The surface this binder covers on its target, the UPF0122 protein BN547_02163 from Eubacteriales, is built from helices. Leucines and aromatic side chains form a largely nonpolar patch, accompanied by several charged residues. The binder is a 70-residue miniprotein that meets this surface with its second and third helices.

Target sequence: MDGNKKDDRIEERVELSILYDFYGALLKENQQRMFEACILEDYNFTEIAQEEGISRQGVYDSIRRSTKQLREYEERLGLVEKFEKQKKLAKKIHQQLQELPLEKENNHLEKINEMLQEILEE

Starting binder: SAVQYYERELRALLARTKDPDNRAFIQAALYGLYYIRRKIEAGDDSPRTRHIARRIVAIGAAFIPYIEAQ

Predicted structure:
Amino acid sequence: MDGNKKDDRIEERVELSILYDFYGALLKENQQRMFEACILEDYNFTEIAQEEGISRQGVYDSIRRSTKQLREYEERLGLVEKFEKQKKLAKKIHQQLQELPLEKENNHLEKINEMLQEILEE
Amino acid sequence: SAVQYYERELRALLARTKDPDNRAFIQAALYGLYYIRRKIEAGDDSPRTRHIARRIVAIGAAFIPYIEAQ
Repeated sequence: MDGNKKDDRIEERVELSILYDFYGALLKENQQRMFEACILEDYNFTEIAQEEGISRQGVYDSIRRSTKQLREYEERLGLVEKFEKQKKLAKKIHQQLQELPLEKENNHLEKINEMLQEILEE
Repeated sequence: SAVQYYERELRALLARTKDPDNRAFIQAALYGLYYIRRKIEAGDDSPRTRHIARRIVAIGAAFIPYIEAQ
């Protein structure tokens, strides 16, 4: 069996979860409920369809539409990409500071490290 | 509040935006901002509501330069 397809599905679910975290508030309320149930809570389409009072095809269509909308928002605004770049840069700065041969009592560097930790813990 | 600020800014942006796709995009953002403002005004101070408010404000802030670059 092709392990890349299973890994691709896991990566897609992670991508969709991140997109939803940034842009989910732009979706209609019923889209939000179904997307959350499917992507964040791992309910199957039958369970969601029963809860929402619609067909399984209706649930699939809603998830597909929501996915397209979320990806379009990121294509236009790039907020996820910006956040990821900022976090990656903060991590690189933190690593560089740890590698410096520093005097132990550098208060400015301690404050910088604290700021970086706040960013990285977001 | 930042939510109210971007509501006003996006409303003004919508008034000067003619492209139907961009108008629909701005209207979705205005709906989200309105929804969150209502929850805040009703006293919802939950971490989830604060998180969504932060995200939708970032969306509002990104919209203006995006549309103006079109």

All structures here, and every judgment that an edit strengthens, weakens or preserves binding, are computed rather than measured. Each candidate is made from, and compared with, the reference: the best design so far, initially the starting binder.

## Candidate 1: position 55

The edit is arginine 55 to glutamine, in the binder's third helix. The arginine forms a salt bridge with target Asp21 and lies against Phe22. The sequence containing Gln55 is predicted to bind far more loosely and is set aside. No reliable bound arrangement emerges, plausibly because the shorter, neutral glutamine cannot replace the charge pair.

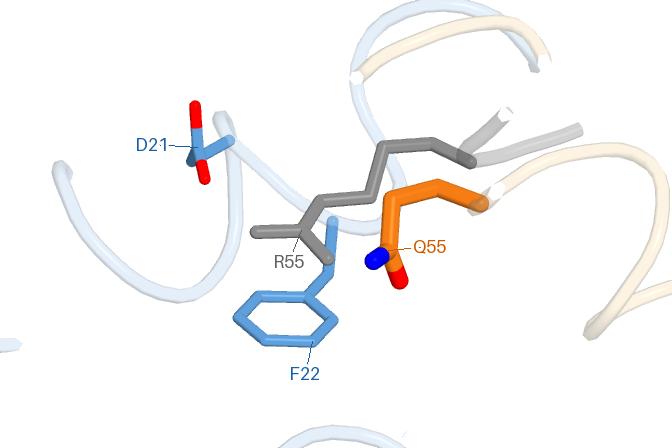
Arginine 55 (gray) to glutamine (orange), with target Asp21 and Phe22 in blue. Only one of the repeated predictions is pictured each time, with dashes for its possible hydrogen bonds; the text goes by what most predictions agree on, which may be fewer bonds.

## Candidate 2: position 48

Arginine 48 to tyrosine alters a third-helix residue that pairs with target Glu36. Bearing this substitution, the binder is expected to bind less strongly, so the reference stands. The tyrosine only grazes Glu36, and the missing salt bridge is the likely cost.

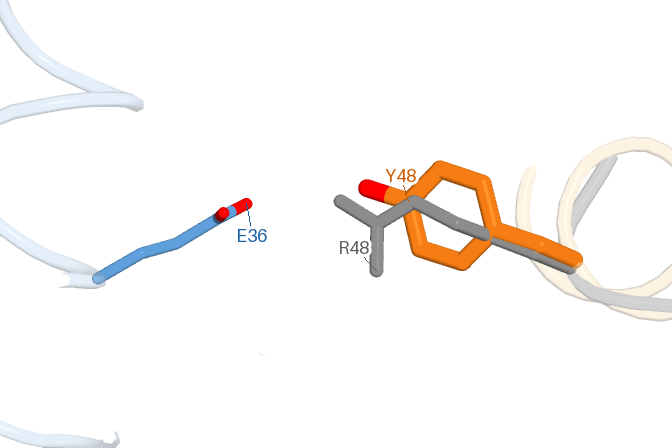
Arginine 48 to tyrosine, beside target Glu36.

## Candidate 3: position 56

Isoleucine 56 to leucine reshapes a third-helix side chain resting on target Ala25. When the leucine is introduced, the modelled complex is tighter, and this candidate becomes the reference. Leu56 still rests on Ala25, while binder Arg55 gains a hydrogen bond to the backbone of target Asp21. Leucine branches farther from the main chain and suits helices well, which may let this segment settle more comfortably.

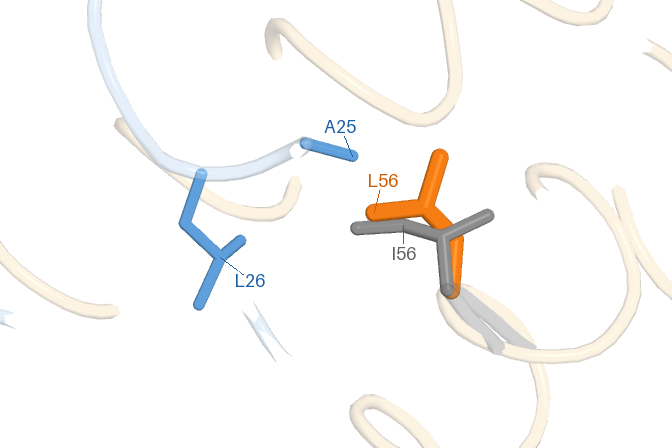
Isoleucine 56 to leucine, with target Ala25 and Leu26.

## Candidate 4: positions 58 and 59

Two third-helix edits come together: alanine 58 to lysine and isoleucine 59 to threonine. The alanine skims target Leu79, and the isoleucine nestles against Tyr23 and Leu26. Computationally, the binder carrying both compares very unfavorably with the reference, which is retained. It finds no dependable placement on the target. A smaller, more polar residue at 59 or a charge beside Leu79 could each be responsible.

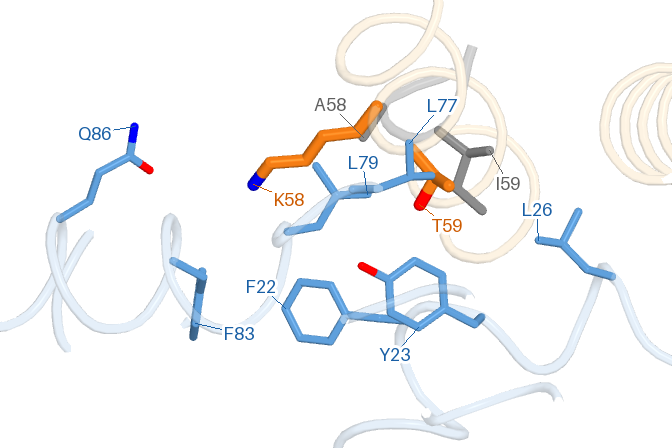
Alanine 58 to lysine and isoleucine 59 to threonine, overlaid on the earlier pose near target Tyr23, Leu26 and Leu79.

## Candidate 5: position 59

Isoleucine 59 to aspartate changes only the residue lying against target Tyr23 and Leu26. The sequence containing Asp59 is predicted to bind much more loosely and is dropped. Its bound position is uncertain. A carboxylate is costly to remove from water, and this nonpolar patch probably offers little in return.

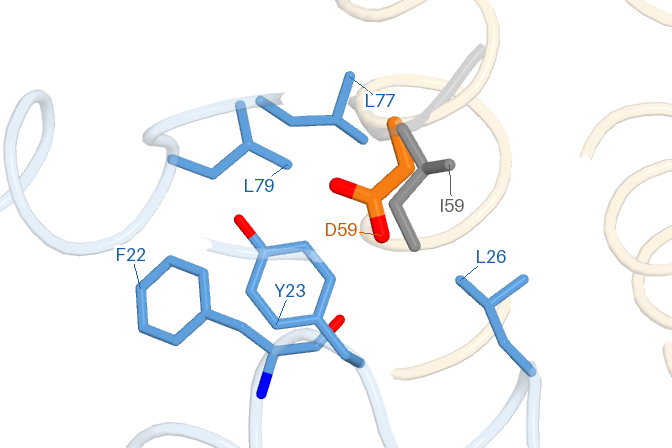
Isoleucine 59 to aspartate, overlaid on the earlier pose near target Tyr23, Leu26 and Leu79.

## Candidate 6: position 52

Isoleucine 52 to threonine affects a third-helix residue in marginal contact with target Ala25. Bearing the threonine, the binder has about the same predicted binding strength, and the reference stays. Thr52 is just as peripheral, which may explain the tolerance. Binder Ala28 picks up a contact with target Leu26, to no evident advantage.

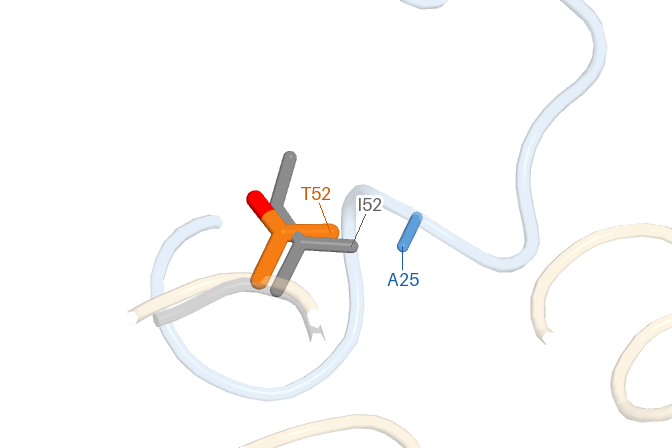
Isoleucine 52 to threonine, beside target Ala25.

## Candidate 7: position 25

Phenylalanine 25 to tryptophan enlarges a second-helix ring that leans on target Tyr73 and Arg76. When the tryptophan is introduced, the computed tightness of the complex is little different, so Phe25 remains. The new ring keeps both partners and also reaches Glu72. Phenylalanine apparently supplies the useful packing already.

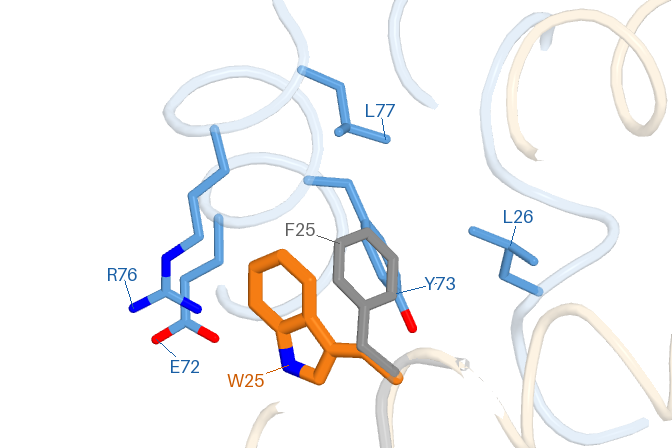
Phenylalanine 25 to tryptophan, with target Glu72, Tyr73 and Arg76.

## Candidate 8: position 56

Leucine 56 to tryptophan enlarges the side chain that covers target Ala25. Computationally, the binder carrying Trp56 binds far less favorably than the reference, and the leucine is kept. No well-defined complex results. Since isoleucine and leucine both fit here, the likely difficulty is too little room for an indole ring.

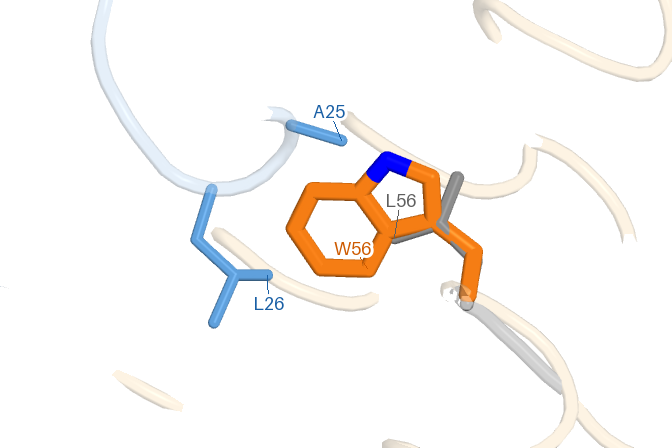
Leucine 56 to tryptophan, overlaid on the earlier pose beside target Ala25 and Leu26.

## Candidate 9: position 55

The edit is arginine 55 to leucine. In the reference, the arginine touches target Phe22 and holds Asp21 by both a salt bridge and a hydrogen bond to its backbone. The sequence containing Leu55 is predicted to bind far more loosely and goes no further. As with glutamine, the binder cannot be placed reliably, suggesting that nonpolar bulk is no substitute for the charged group.

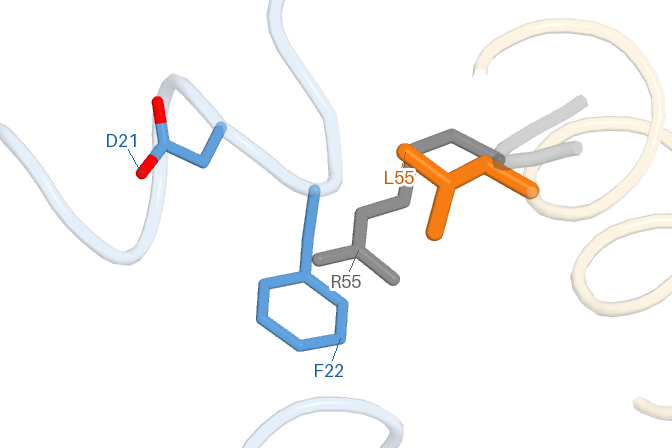
Arginine 55 to leucine, with target Asp21 and Phe22.

## Candidate 10: positions 31 and 35

Tyrosine 31 to histidine and tyrosine 35 to lysine replace two second-helix rings, each just brushing target Glu29. Bearing both substitutions, the binder is expected to bind more strongly, and it becomes the reference. Lys35 forms a salt bridge with Glu29, whereas His31 has no lasting partner. Elsewhere, binder Ala28 settles against target Leu26, and binder Arg55 adds packing against target Asp21. The new charge pair is a plausible contributor, although neither edit is tested alone.

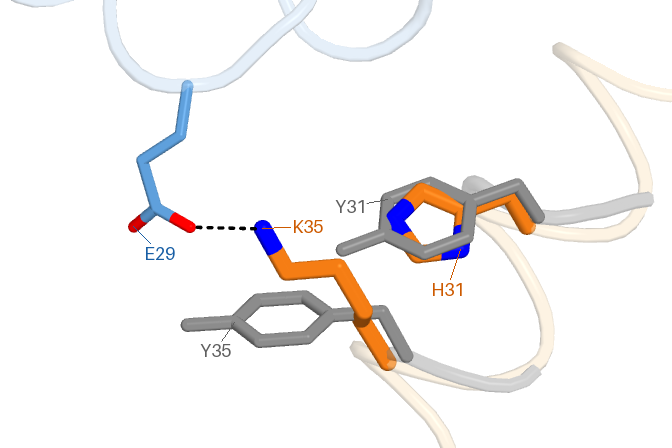
Tyrosine 31 to histidine and tyrosine 35 to lysine, near target Glu29.

## Candidate 11: positions 29 and 59

Alanine 29 to lysine accompanies isoleucine 59 to leucine. The second-helix alanine lightly touches target Leu26, while the isoleucine presses on Tyr23 and Leu26. When both edits are introduced, the modelled complex is much weaker, and neither is kept. There is no trustworthy pose to inspect. Lysine may bring unwelcome bulk and charge toward Leu26, or the patch may prefer isoleucine's shape.

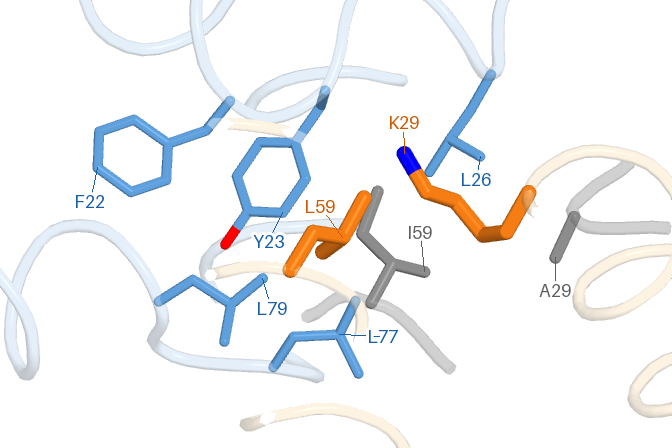
Alanine 29 to lysine and isoleucine 59 to leucine, with target Tyr23, Leu26 and Leu77.

## Candidate 12: position 32

Glycine 32 to tryptophan adds a side chain where the second helix only just meets target Ala25. Computationally, the binder carrying Trp32 fares far worse than the reference, which keeps its glycine. The tryptophan contacts target Ala25, Glu29 and Gln32 and hydrogen-bonds to the backbone of Ala25 and Leu27. Binder His51 also gains a hydrogen bond to the backbone of target Asp21, but binder Ala28 leaves target Leu26. These contacts do not readily explain so large a loss; perhaps the ring disturbs the close approach of the helices.

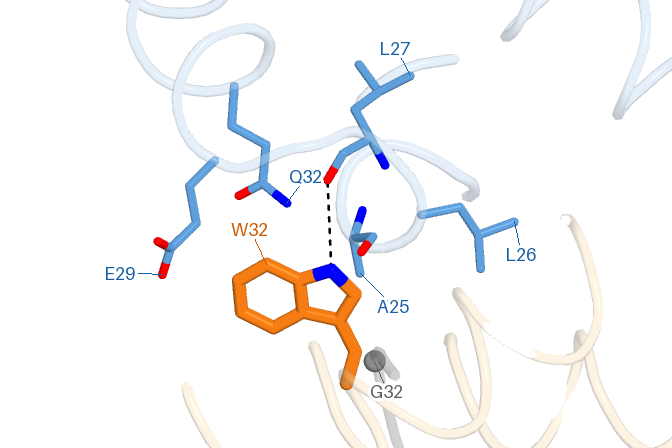
Glycine 32 to tryptophan, among target Ala25, Leu26, Leu27, Glu29 and Gln32.

## Candidate 13: position 31

Histidine 31 to arginine changes a second-helix residue with no persistent target contact. The sequence containing Arg31 is predicted to bind about as tightly as before, so His31 stays. The arginine makes only glancing contact with target Leu26 and Lys28, probably too little to matter.

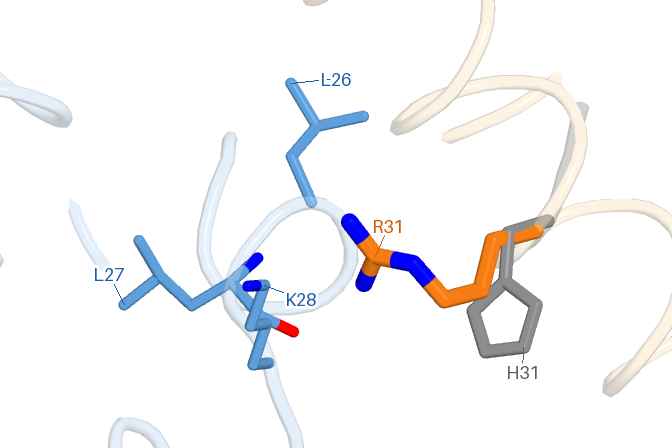
Histidine 31 to arginine, near target Leu26, Leu27 and Lys28.

## Candidate 14: position 27

Glutamine 27 to glutamate puts a charge at a second-helix site that lacks a regular partner on the target. Bearing this substitution, the binder has essentially unchanged computed affinity, and the reference holds. Glu27 likewise stays out of the interface, which presumably explains the indifference. Binder Arg55 loses its packing against target Asp21 without apparent penalty.

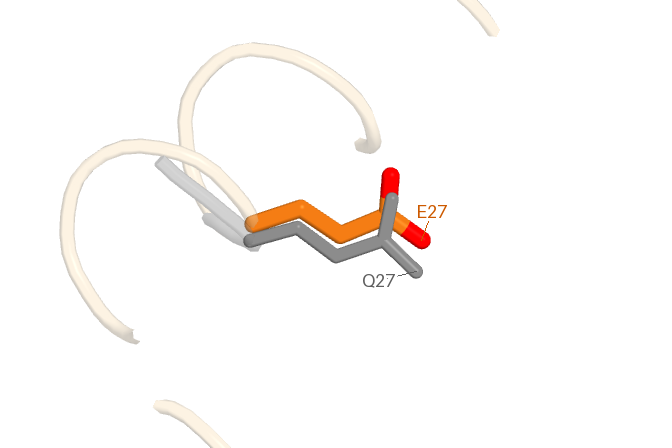
Glutamine 27 to glutamate, with no target residue near enough to show.

## Candidate 15: positions 55 and 58

Arginine 55 to glutamate is combined with alanine 58 to isoleucine. The arginine lies against target Asp21 and Phe22 and pairs with the aspartate's charge; the alanine grazes Leu79. When the two are introduced, the predicted complex is far weaker, and both are discarded. Glu55 still touches Phe22 and Ile58 sits against Leu79, but the salt bridge is gone. Placing an acid near Asp21 is the likelier cause, given the other edits at 55, though a cost from Ile58 cannot be excluded.

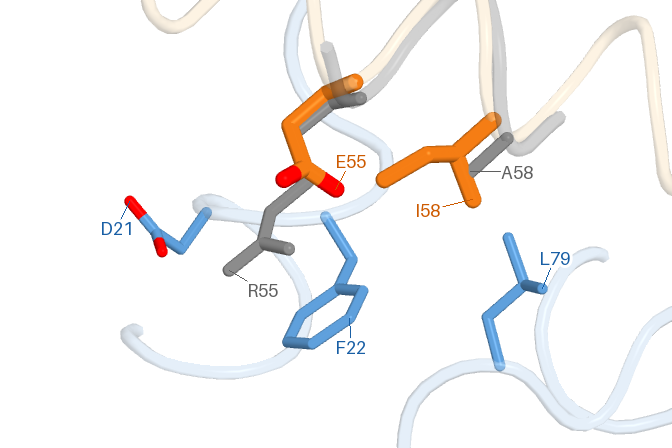
Arginine 55 to glutamate and alanine 58 to isoleucine, with target Asp21, Phe22 and Leu79.

## Candidate 16: position 63

Phenylalanine 63 to isoleucine replaces a third-helix ring resting on target Leu77. Computationally, the binder carrying Ile63 binds more favorably than the reference and takes its place. The isoleucine rests on the same leucine, so the contacts alone do not account for the gain. A compact aliphatic group may simply fit better.

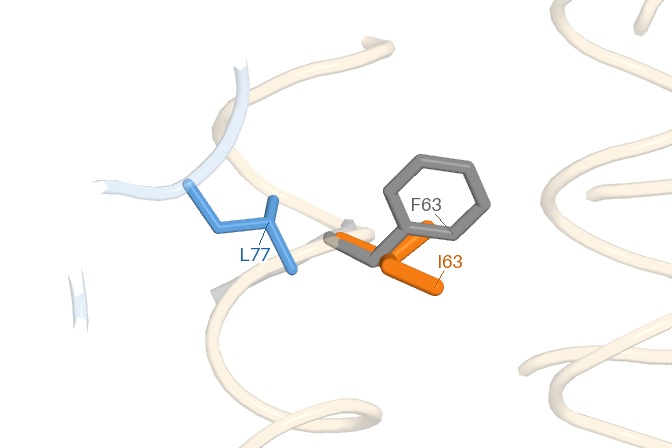
Phenylalanine 63 to isoleucine, beside target Leu77.

## Candidate 17: positions 59 and 62

The edits are isoleucine 59 to phenylalanine and alanine 62 to glutamate, both in the third helix. The isoleucine contacts target Tyr23 and Leu26, and the alanine Leu77 and Leu79. The sequence containing both is predicted to bind much more loosely, leaving the reference in place. Phe59 keeps those partners and adds Leu77, while Glu62 retains Leu79 and forms a salt bridge with target Lys82. However, binder positions 62 and 63 lose Leu77, and binder Ala28 loses Leu26. Either larger residue might be displacing neighboring packing.

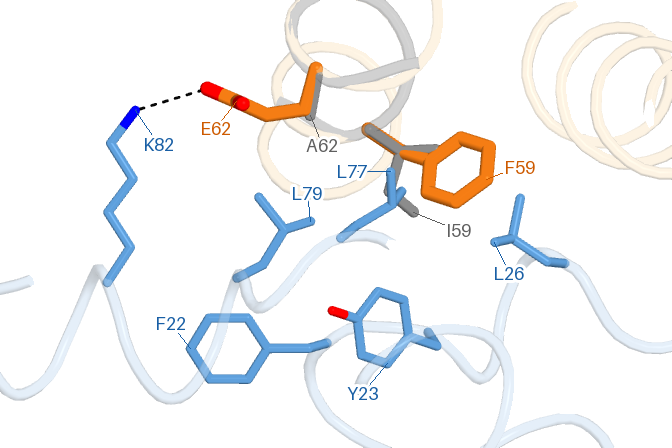
Isoleucine 59 to phenylalanine and alanine 62 to glutamate, with target Tyr23, Leu26, Leu77, Leu79 and Lys82.

## Candidate 18: position 54

Arginine 54 to histidine alters a third-helix residue that makes no sustained contact with the target. Bearing the histidine, the binder is expected to bind with similar strength, and the edit is not adopted. His54 finds no partner either, suggesting that this position has little part in recognition.

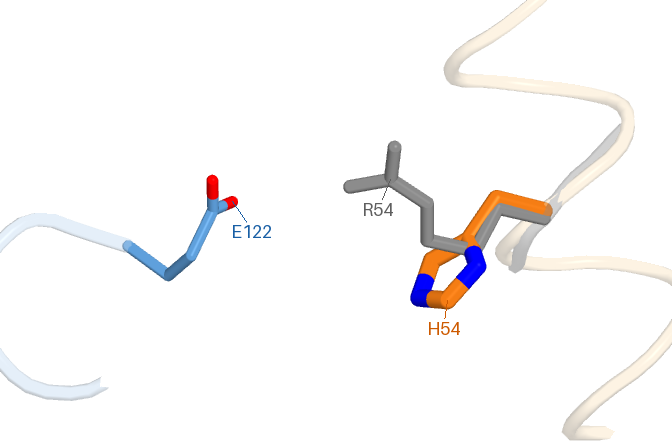
Arginine 54 to histidine, with target Glu122.

## The resulting design

The best design overall is candidate 16, which carries His31, Lys35, Leu56 and Ile63. It is predicted to bind far better than the starting binder, and its interface is modelled with confidence.

Final binder: SAVQYYERELRALLARTKDPDNRAFIQAALHGLYKIRRKIEAGDDSPRTRHIARRLVAIGAAIIPYIEAQ

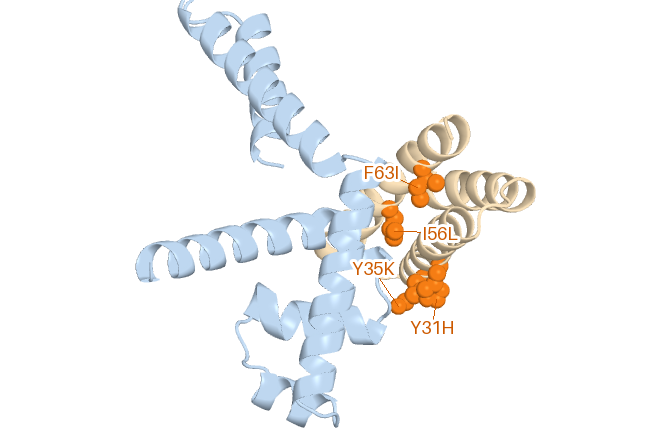
The final complex, with the target pale blue, the binder pale orange and side chains that differ from the start as orange spheres.

The predictions favor a binder that answers the target's acidic residues with positive charges. Arg55 opposite target Asp21 is the clearest case, followed by Arg48 opposite Glu36. Lys35 opposite Glu29 fits the pattern, though its benefit is seen only together with His31.

On the nonpolar patch, they favor medium-sized aliphatic side chains: binder Leu56 on target Ala25, Ile59 on Tyr23 and Leu26, and Ile63 on Leu77. The binder's aromatic Phe25 and Tyr66 cover target Arg76 and Leu77, with tryptophan tolerated at 25. Binder Ala28, His51 and Ala62 complete the interface, although they and Tyr66 are never varied alone. Positions 27, 31, 52 and 54 accept the single edits tried.

The predictions argue against removing the salt bridges, putting an acid at 59, or introducing a bulky ring at 32 or 56. On this surface, added contacts appear to matter less than complementary charge and a close fit.